# Shaping a minibinder for a mycobacterial invasion-associated protein

This site on an invasion-associated protein from Mycobacteriaceae is built mostly from loops, with aromatic side chains lying among charged groups. A binder must cover the oily surfaces without stranding the charges away from water.

Target sequence: MIRRAGSQMGVPYSWGGGSLQGPSKGVDSGANTVGFDCSGLVRYAFAGVGVLIPRFSGDQYNAGRHVPPAEAKRGDLIFYGPGGGQHVTLYLGNGQMLEASGSAGKVTVSPVRKAGMTPFVTRIIEY

Starting 90-residue minibinder: EPAGPRSPAAYRRMMRRLIEADARELGKSLAEVRREYIDSLRRQLAAMGAPPDDRAVLLEAAFREPGEDEPDDSPRARRLFRRYPRRLPG

This is the structural model for those sequences.
């Protein structure tokens, strides 16, 4: 799952982009860009291990167990904004996260940002 | 993160394309996926604190079916779309 998402490093951010099989054309501002938006990337990653999560980040927030951020583990999903509706990332451990970042314009690894983070991370797969 | 579509019309185009893609990928009917997407946006707007009347306007504008006599979006719908900048997949 994590390696599948990591293989997409450098793929452009595309608003509305991402399919279960890989990057795809988005819509509106992303209509001419093959890539991922934030929730599309993580959904693609989980599809690789046979787990289907919702298309929208706010629903992904509620698609697993809520875990305090201090207890976050590799593979947990980190969310931002009310109800997790603004952004989602994949926690890699050691304070790093993989994300399709609109500000970076691409899939990249970033230090975990605390501003705007939801009270919990979400664990989809128990291990 | 970039804001979603700046207009209700652009948002409707986005939703239609996402619904079609998901229905195809999952082997579900368009109606089933459309209903799931409407419910998802309703939950997101509630989580953002949107009042019920504002949610109703936004949902109607976001998911209105195309038609021969489709009117322009109202000034209220356009203002509400600007006020609630994240209603979408990340």
């Amino acid at each position: 799952m994590i390696r599948r998402a990591g293989s997409q490093m450098g793929v452009p951010y595309s608003w509305g982009g991402g399919s279960l099989q890989g990057p795809s054309k988005g819509v509106d501002s992303g209509a001419n860009t093959v890539g991922f938006d934030c929730s599309g990337l993580v959904r693609y990653a989980f599809a690789g291990v046979g787990v289907l999560i919702p298309r929208f980040s706010g629903d992904q927030y509620n698609a697993g167990r809520h875990v305090p951020p201090a207890e976050a583990k590799r593979g947990d999903l980190i969310f931002y904004g009310p109800g997790g509706g603004q952004h989602v990332t994949l926690y890699l451990g050691n304070g790093q996260m993989l994300e399709a970042s609109g500000s970076a314009g691409k899939v990249t690894v970033s230090p975990v940002r605390k501003a705007g983070m939801t009270p919990f991370v979400t664990r989809i797969i128990e291990y | 993160e970039p804001a979603g579509p700046r207009s209700p019309a652009a948002y409707r185009r986005m939703m239609r394309r996402l619904i079609e893609a998901d229905a195809r990928e999952l082997g579900k009917s368009l109606a089933e996926v459309r209903r799931e997407y409407i419910d998802s946006l309703r939950r997101q707007l509630a989580a953002m604190g949107a009042p019920p009347d504002d949610r109703a306007v936004l949902l109607e504008a976001a998911f209105r079916e195309p038609g021969e006599d489709e009117p322009d979006d109202s000034p209220r719908a356009r203002r509400l779309f600007r006020r609630y900048p994240r209603r979408l997949p990340g």

All structures and binding effects here are computed and would need experimental confirmation. Changes are always in the binder, and each mutant is compared with the working design, the best so far.

## Mutant 1

The change is A to I at position 47, in helix 2, where alanine grazes target P82 and G83. It yields a tighter predicted binder and is kept. Isoleucine packs against both residues, probably because its longer side chain reaches their loop.

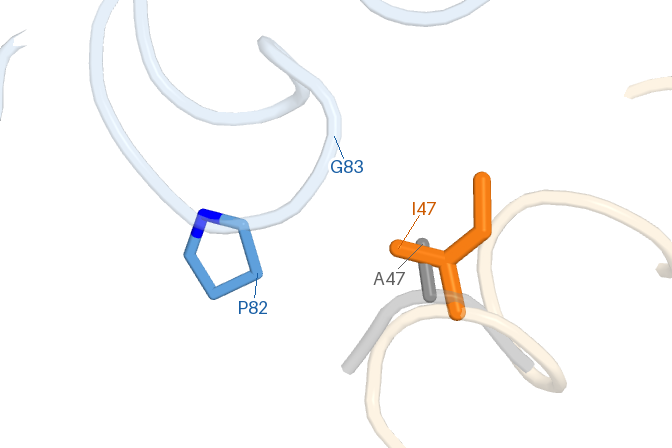
A to I at position 47 beside target P82 and G83, with the old side chain gray, the new orange and target residues blue. In every panel, a dashed line is a polar contact in that particular model; the description keeps to bonds found in a majority of the models.

## Mutant 2

The tail takes L to V at position 88 and G to H at position 90. Leucine brushes target W15, and glycine target Y13, C38 and S39. The pair appears inconsequential for predicted binding and is dropped, although valine meets target F56 and histidine packs on target C38, Q86 and H87.

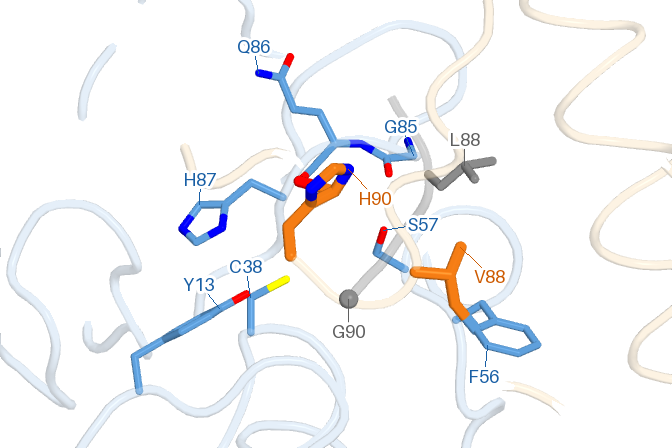
L to V at position 88 and G to H at position 90, with target C38, F56, Q86 and H87.

## Mutant 3

Helix 1 takes R to I at position 17, where arginine hydrogen-bonds to the backbone of target G26. In silico, affinity declines. Isoleucine only skims target G26 and V27, and its inability to donate that bond may explain the loss.

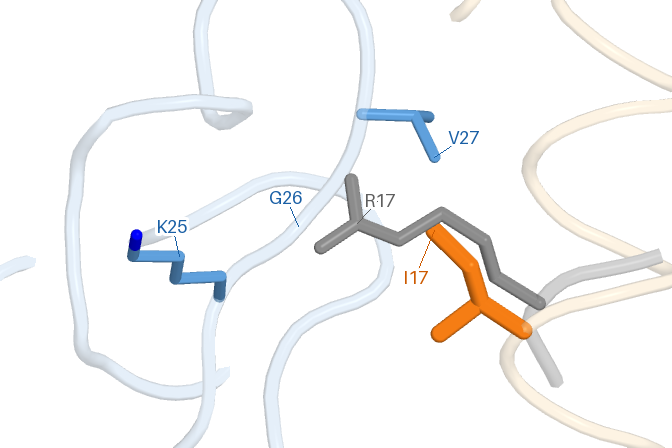
R to I at position 17 near target G26 and V27.

## Mutant 4

R to S at position 43 replaces helix 2's salt-bridge partner for target D59. This yields a looser predicted binder. Serine makes no lasting contact, presumably being too short and lacking the complementary charge.

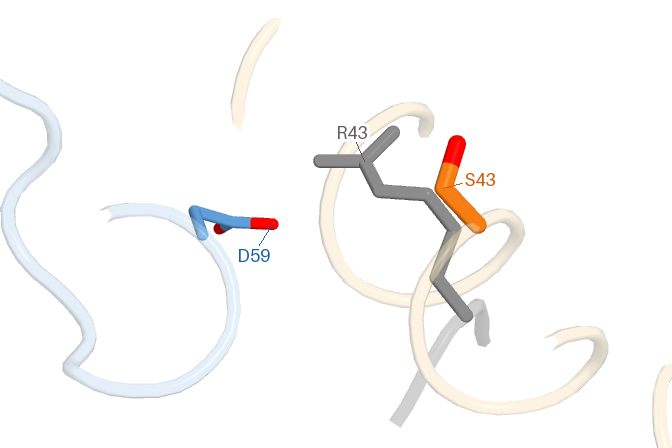
R to S at position 43 with target D59.

## Mutant 5

Y to H at position 37 alters a helix 2 ring that rests on target R55 and F56. It appears severely detrimental to predicted binding, and the complex cannot be modelled reliably. The smaller, more polar ring may cover this patch poorly.

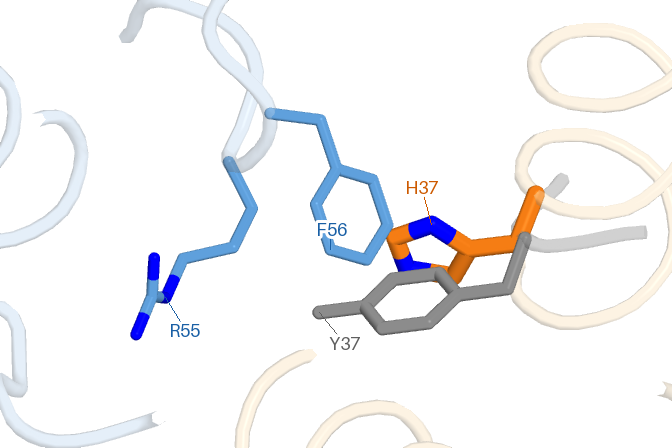
Y to H at position 37 with target R55 and F56.

## Mutant 6

This mutant combines A to N at position 10, L to T at position 18, E to S at position 25 and Y to L at position 37. Binder A10 has no steady partner; on the target, leucine touches G16 and F56, glutamate L20, and tyrosine R55 and F56.

Computed affinity falls sharply. Asparagine and serine hydrogen-bond to target D28 and Q21 respectively, but threonine shifts to target R55 and the new leucine scarcely reaches F56. Weaker packing there is plausible, though no single change can be blamed.

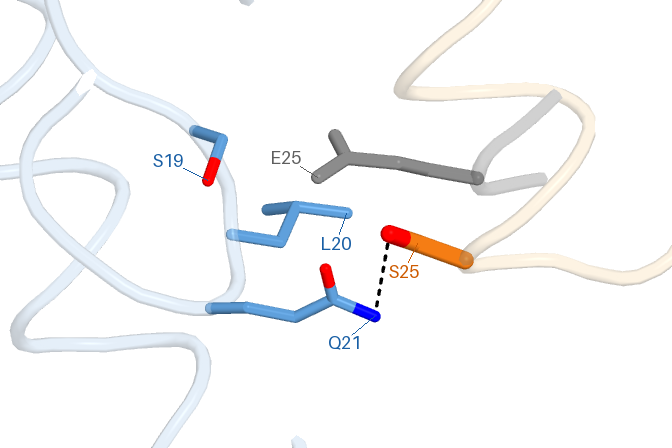
E to S at position 25 with target S19, L20 and Q21.

## Mutant 7

The opening loop takes P to W at position 5, where proline lies against target W15. This yields a tighter predicted binder and is kept. Tryptophan itself finds no steady contact, while binder R6, A10 and Y11 now meet target W15, suggesting an indirect benefit through rearrangement.

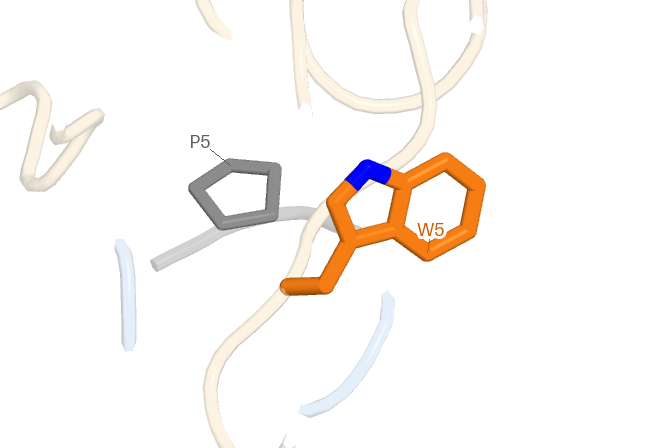
P to W at position 5, with the old binder laid onto the new pose.

## Mutant 8

R to W at position 6 replaces an arginine that packs on target W15 and hydrogen-bonds to target S29. It appears detrimental to predicted binding. Tryptophan holds neither partner, and binder A10 and Y11 also leave target W15, so the loop's arrangement probably suffers.

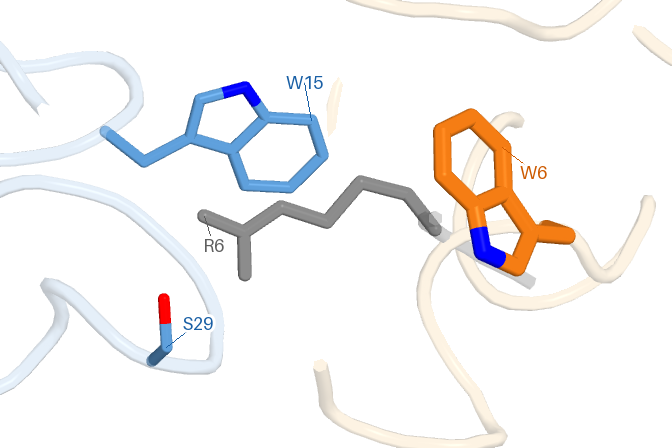
R to W at position 6 with target W15 and S29.

## Mutant 9

P to Q at position 89 alters the tail's contact with target F56. Modelled affinity is on par with the working design, which stays. Glutamine packs on target W15 and its backbone bonds to target Y13, apparently an even trade.

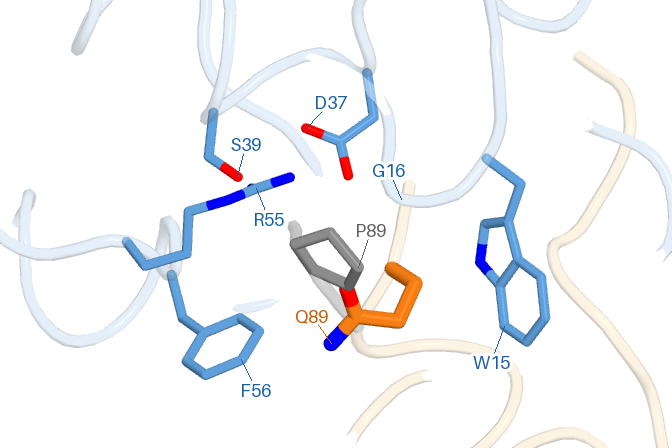
P to Q at position 89 near target W15 and F56.

## Mutant 10

The changes are M to A at position 14, D to E at position 22, P to N at position 89 and G to Q at position 90. On the target, methionine covers W15, G16 and V27, aspartate pairs with R43, proline touches F56, and glycine brushes C38, Q86 and H87.

Together they yield a tighter predicted binder and are kept. Alanine retains target V27 and glutamate the salt bridge. Asparagine hydrogen-bonds to target D37, S39 and S57, and glutamine's backbone to target Y13 and Q86. This comparison cannot apportion the credit.

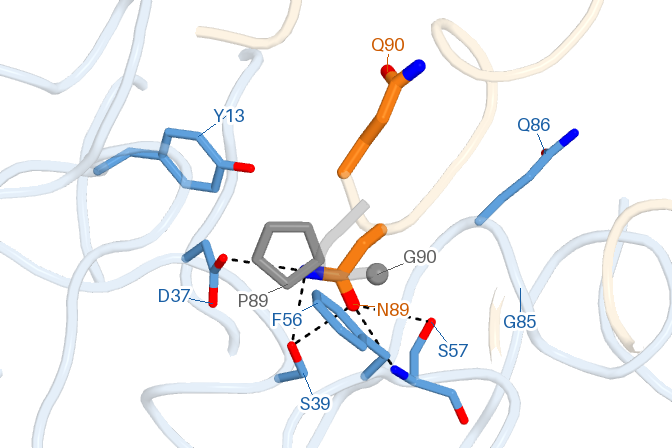
P to N at position 89 and G to Q at position 90, with target Y13, D37, S39, S57 and Q86.

## Mutant 11

Here E to M at position 22 joins Y to I at position 37, Q to R at position 44 and R to Y at position 87. Glutamate pairs with target R43 and tyrosine packs on target F56; glutamine and arginine lightly touch the region around target G85.

The set appears strongly detrimental to predicted binding. Isoleucine still meets target F56, but methionine moves to target R55, and the other replacements make little contact. Losing the salt bridge and the aromatic ring may both contribute.

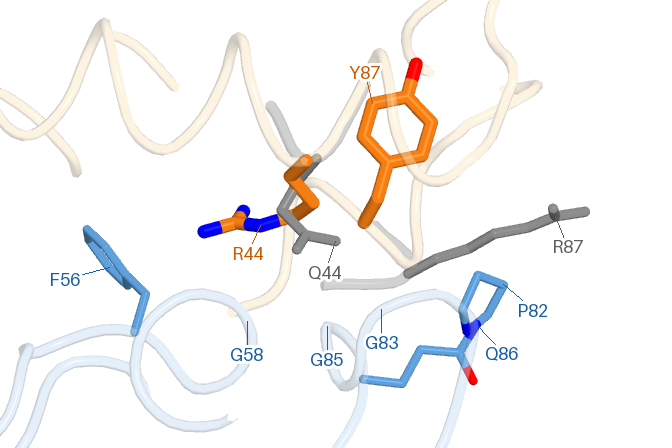
Q to R at position 44 and R to Y at position 87, near target F56, G85 and Q86.

## Mutant 12

A to P at position 3 alters a loop residue that grazes target S29. In silico, affinity is level, and the change is dropped. Proline's contact is equally faint.

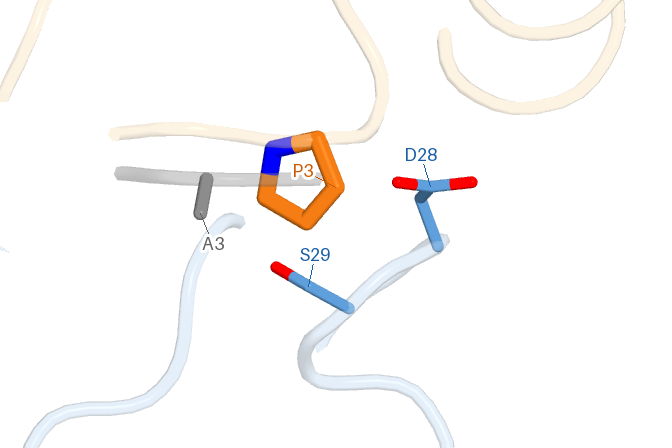
A to P at position 3 near target D28 and S29.

## Mutant 13

This mutant carries E to V at position 1, E to D at position 25, S to F at position 40 and R to M at position 43. Binder E1 lacks a steady partner, E25 engages target S19, L20 and R43, and binder S40 and R43 both bond to target D59.

The result is a far looser predicted binder with no trustworthy pose. Surrounding target D59 with oily groups is a likely cause, but is not isolated.

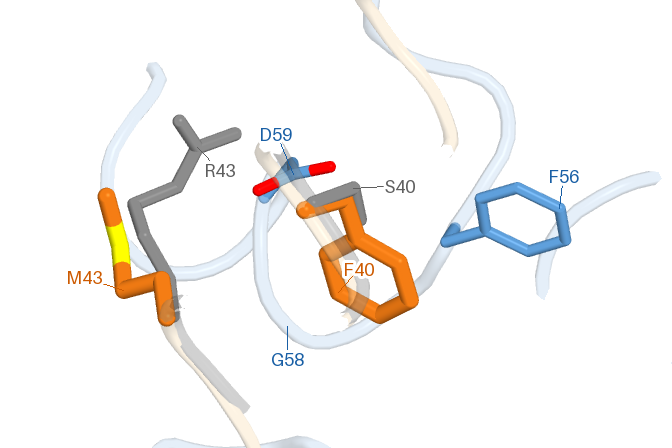
S to F at position 40 and R to M at position 43, laid onto the earlier pose beside target D59.

## Mutant 14

N to L at position 89 replaces the side chain bonded to target D37, S39 and S57. It appears inconsequential for predicted binding and is dropped. Leucine keeps only the packing on target F56, suggesting that those hydrogen bonds bring little net advantage.

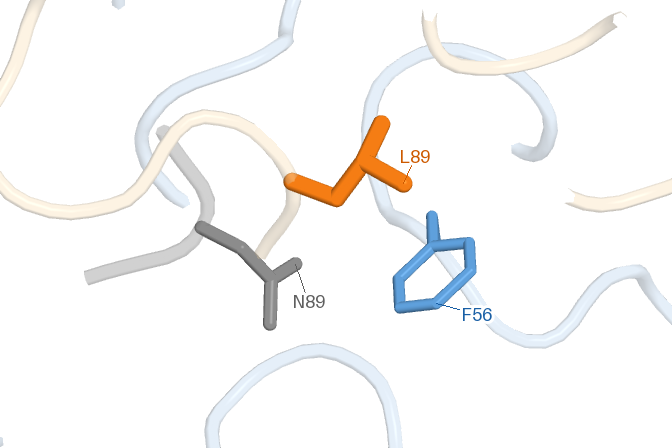
N to L at position 89 with target F56, the old binder laid onto the new pose.

## Mutant 15

W to P at position 5 and I to A at position 47 restore starting residues. Tryptophan by now touches target W15, and isoleucine target P82 and G83.

Computed affinity improves, and both are kept. Proline packs on target W15 and D28, alanine only grazes its loop, and binder Q44 meets target G58. The contacts do not explain the reversal, but a residue's value evidently can depend on the rest of the design.

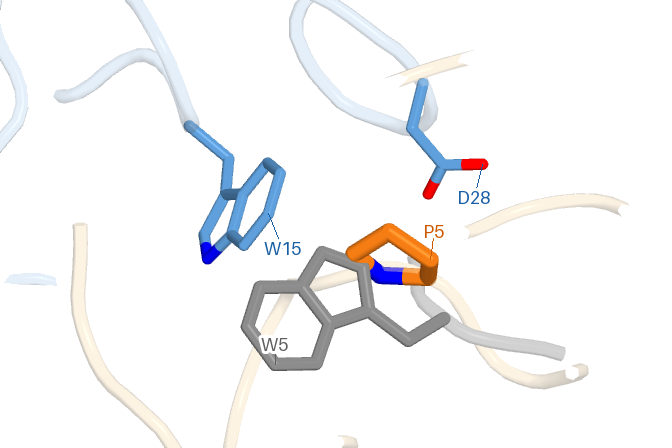
W to P at position 5 with target W15 and D28.

## Mutant 16

A to V at position 77 lies in helix 4, without steady target contact. It yields an equivalent predicted binder and is dropped. Valine likewise stays clear of the target.

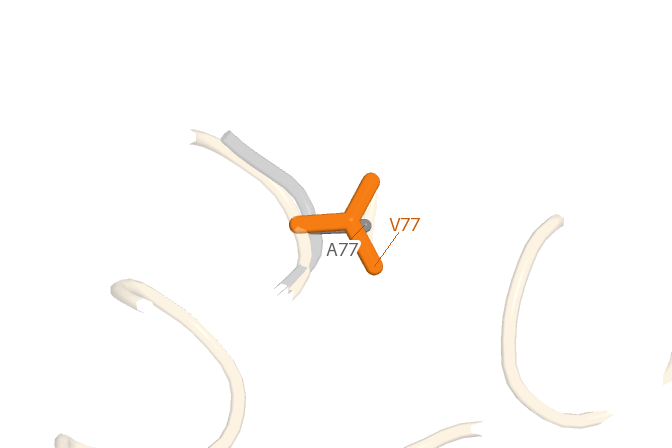
A to V at position 77, with no target residue close enough to draw.

## Mutant 17

A to F at position 14 enlarges a helix 1 residue resting on target V27. It appears detrimental to predicted binding. Phenylalanine also reaches target W15, G16 and F56, but binder M15 loses target W15 and binder L18 loses target V27. The ring may crowd its neighbours.

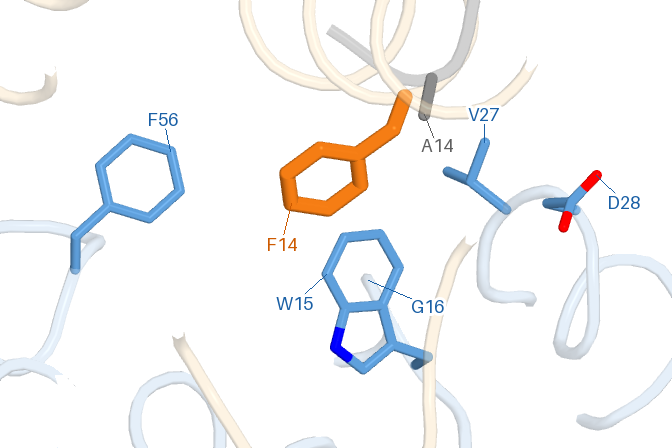
A to F at position 14 among target W15, G16, V27 and F56.

## Mutant 18

Q to G at position 90 trims a residue now only brushing target Y13 and C38. Modelled affinity is unchanged, so glutamine stays. Glycine's backbone bonds to target Y13 and Q86, suggesting that no side chain is needed.

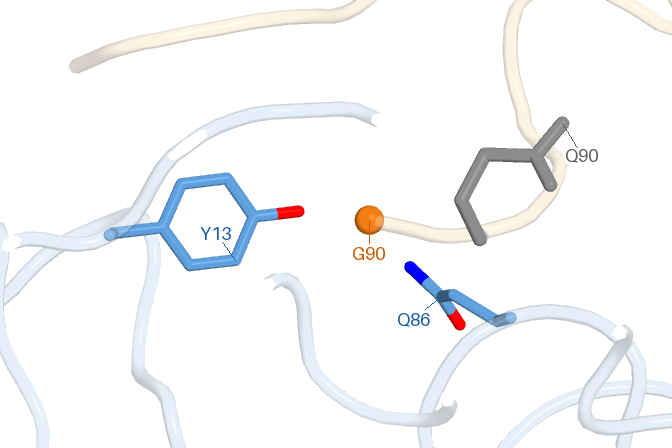
Q to G at position 90 with target Y13 and Q86, the old binder laid onto the new pose.

## What this target wants

The best design is mutant 15, predicted to bind far better than the start, with a confidently modelled interface. Its net changes are those of mutant 10.

Final sequence: EPAGPRSPAAYRRAMRRLIEAEARELGKSLAEVRREYIDSLRRQLAAMGAPPDDRAVLLEAAFREPGEDEPDDSPRARRLFRRYPRRLNQ

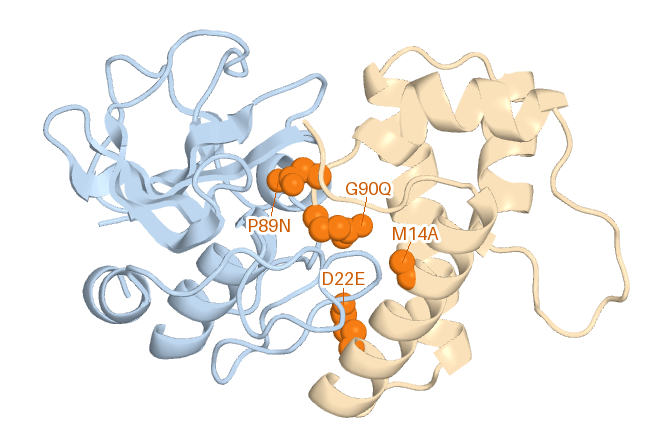
The final complex, with the target pale blue, the binder pale orange and side chains differing from the start as orange spheres.

The predictions favor tyrosine at binder position 37 against target F56, and arginine at binder position 43 facing target D59, supported by binder S40. They also favor arginine at position 17, beside target G26 and V27. Binder P5, M15, L18 and L26 supply nonpolar packing, while binder E25 pairs with target R43, though not all are tested individually. Alanine is preferred to phenylalanine at position 14, and positions 3, 77, 89 and 90 tolerate the alternatives tried.

The modelled outcomes argue against replacing the tyrosine, stripping target D59 of polar partners, or adding bulk merely to multiply contacts.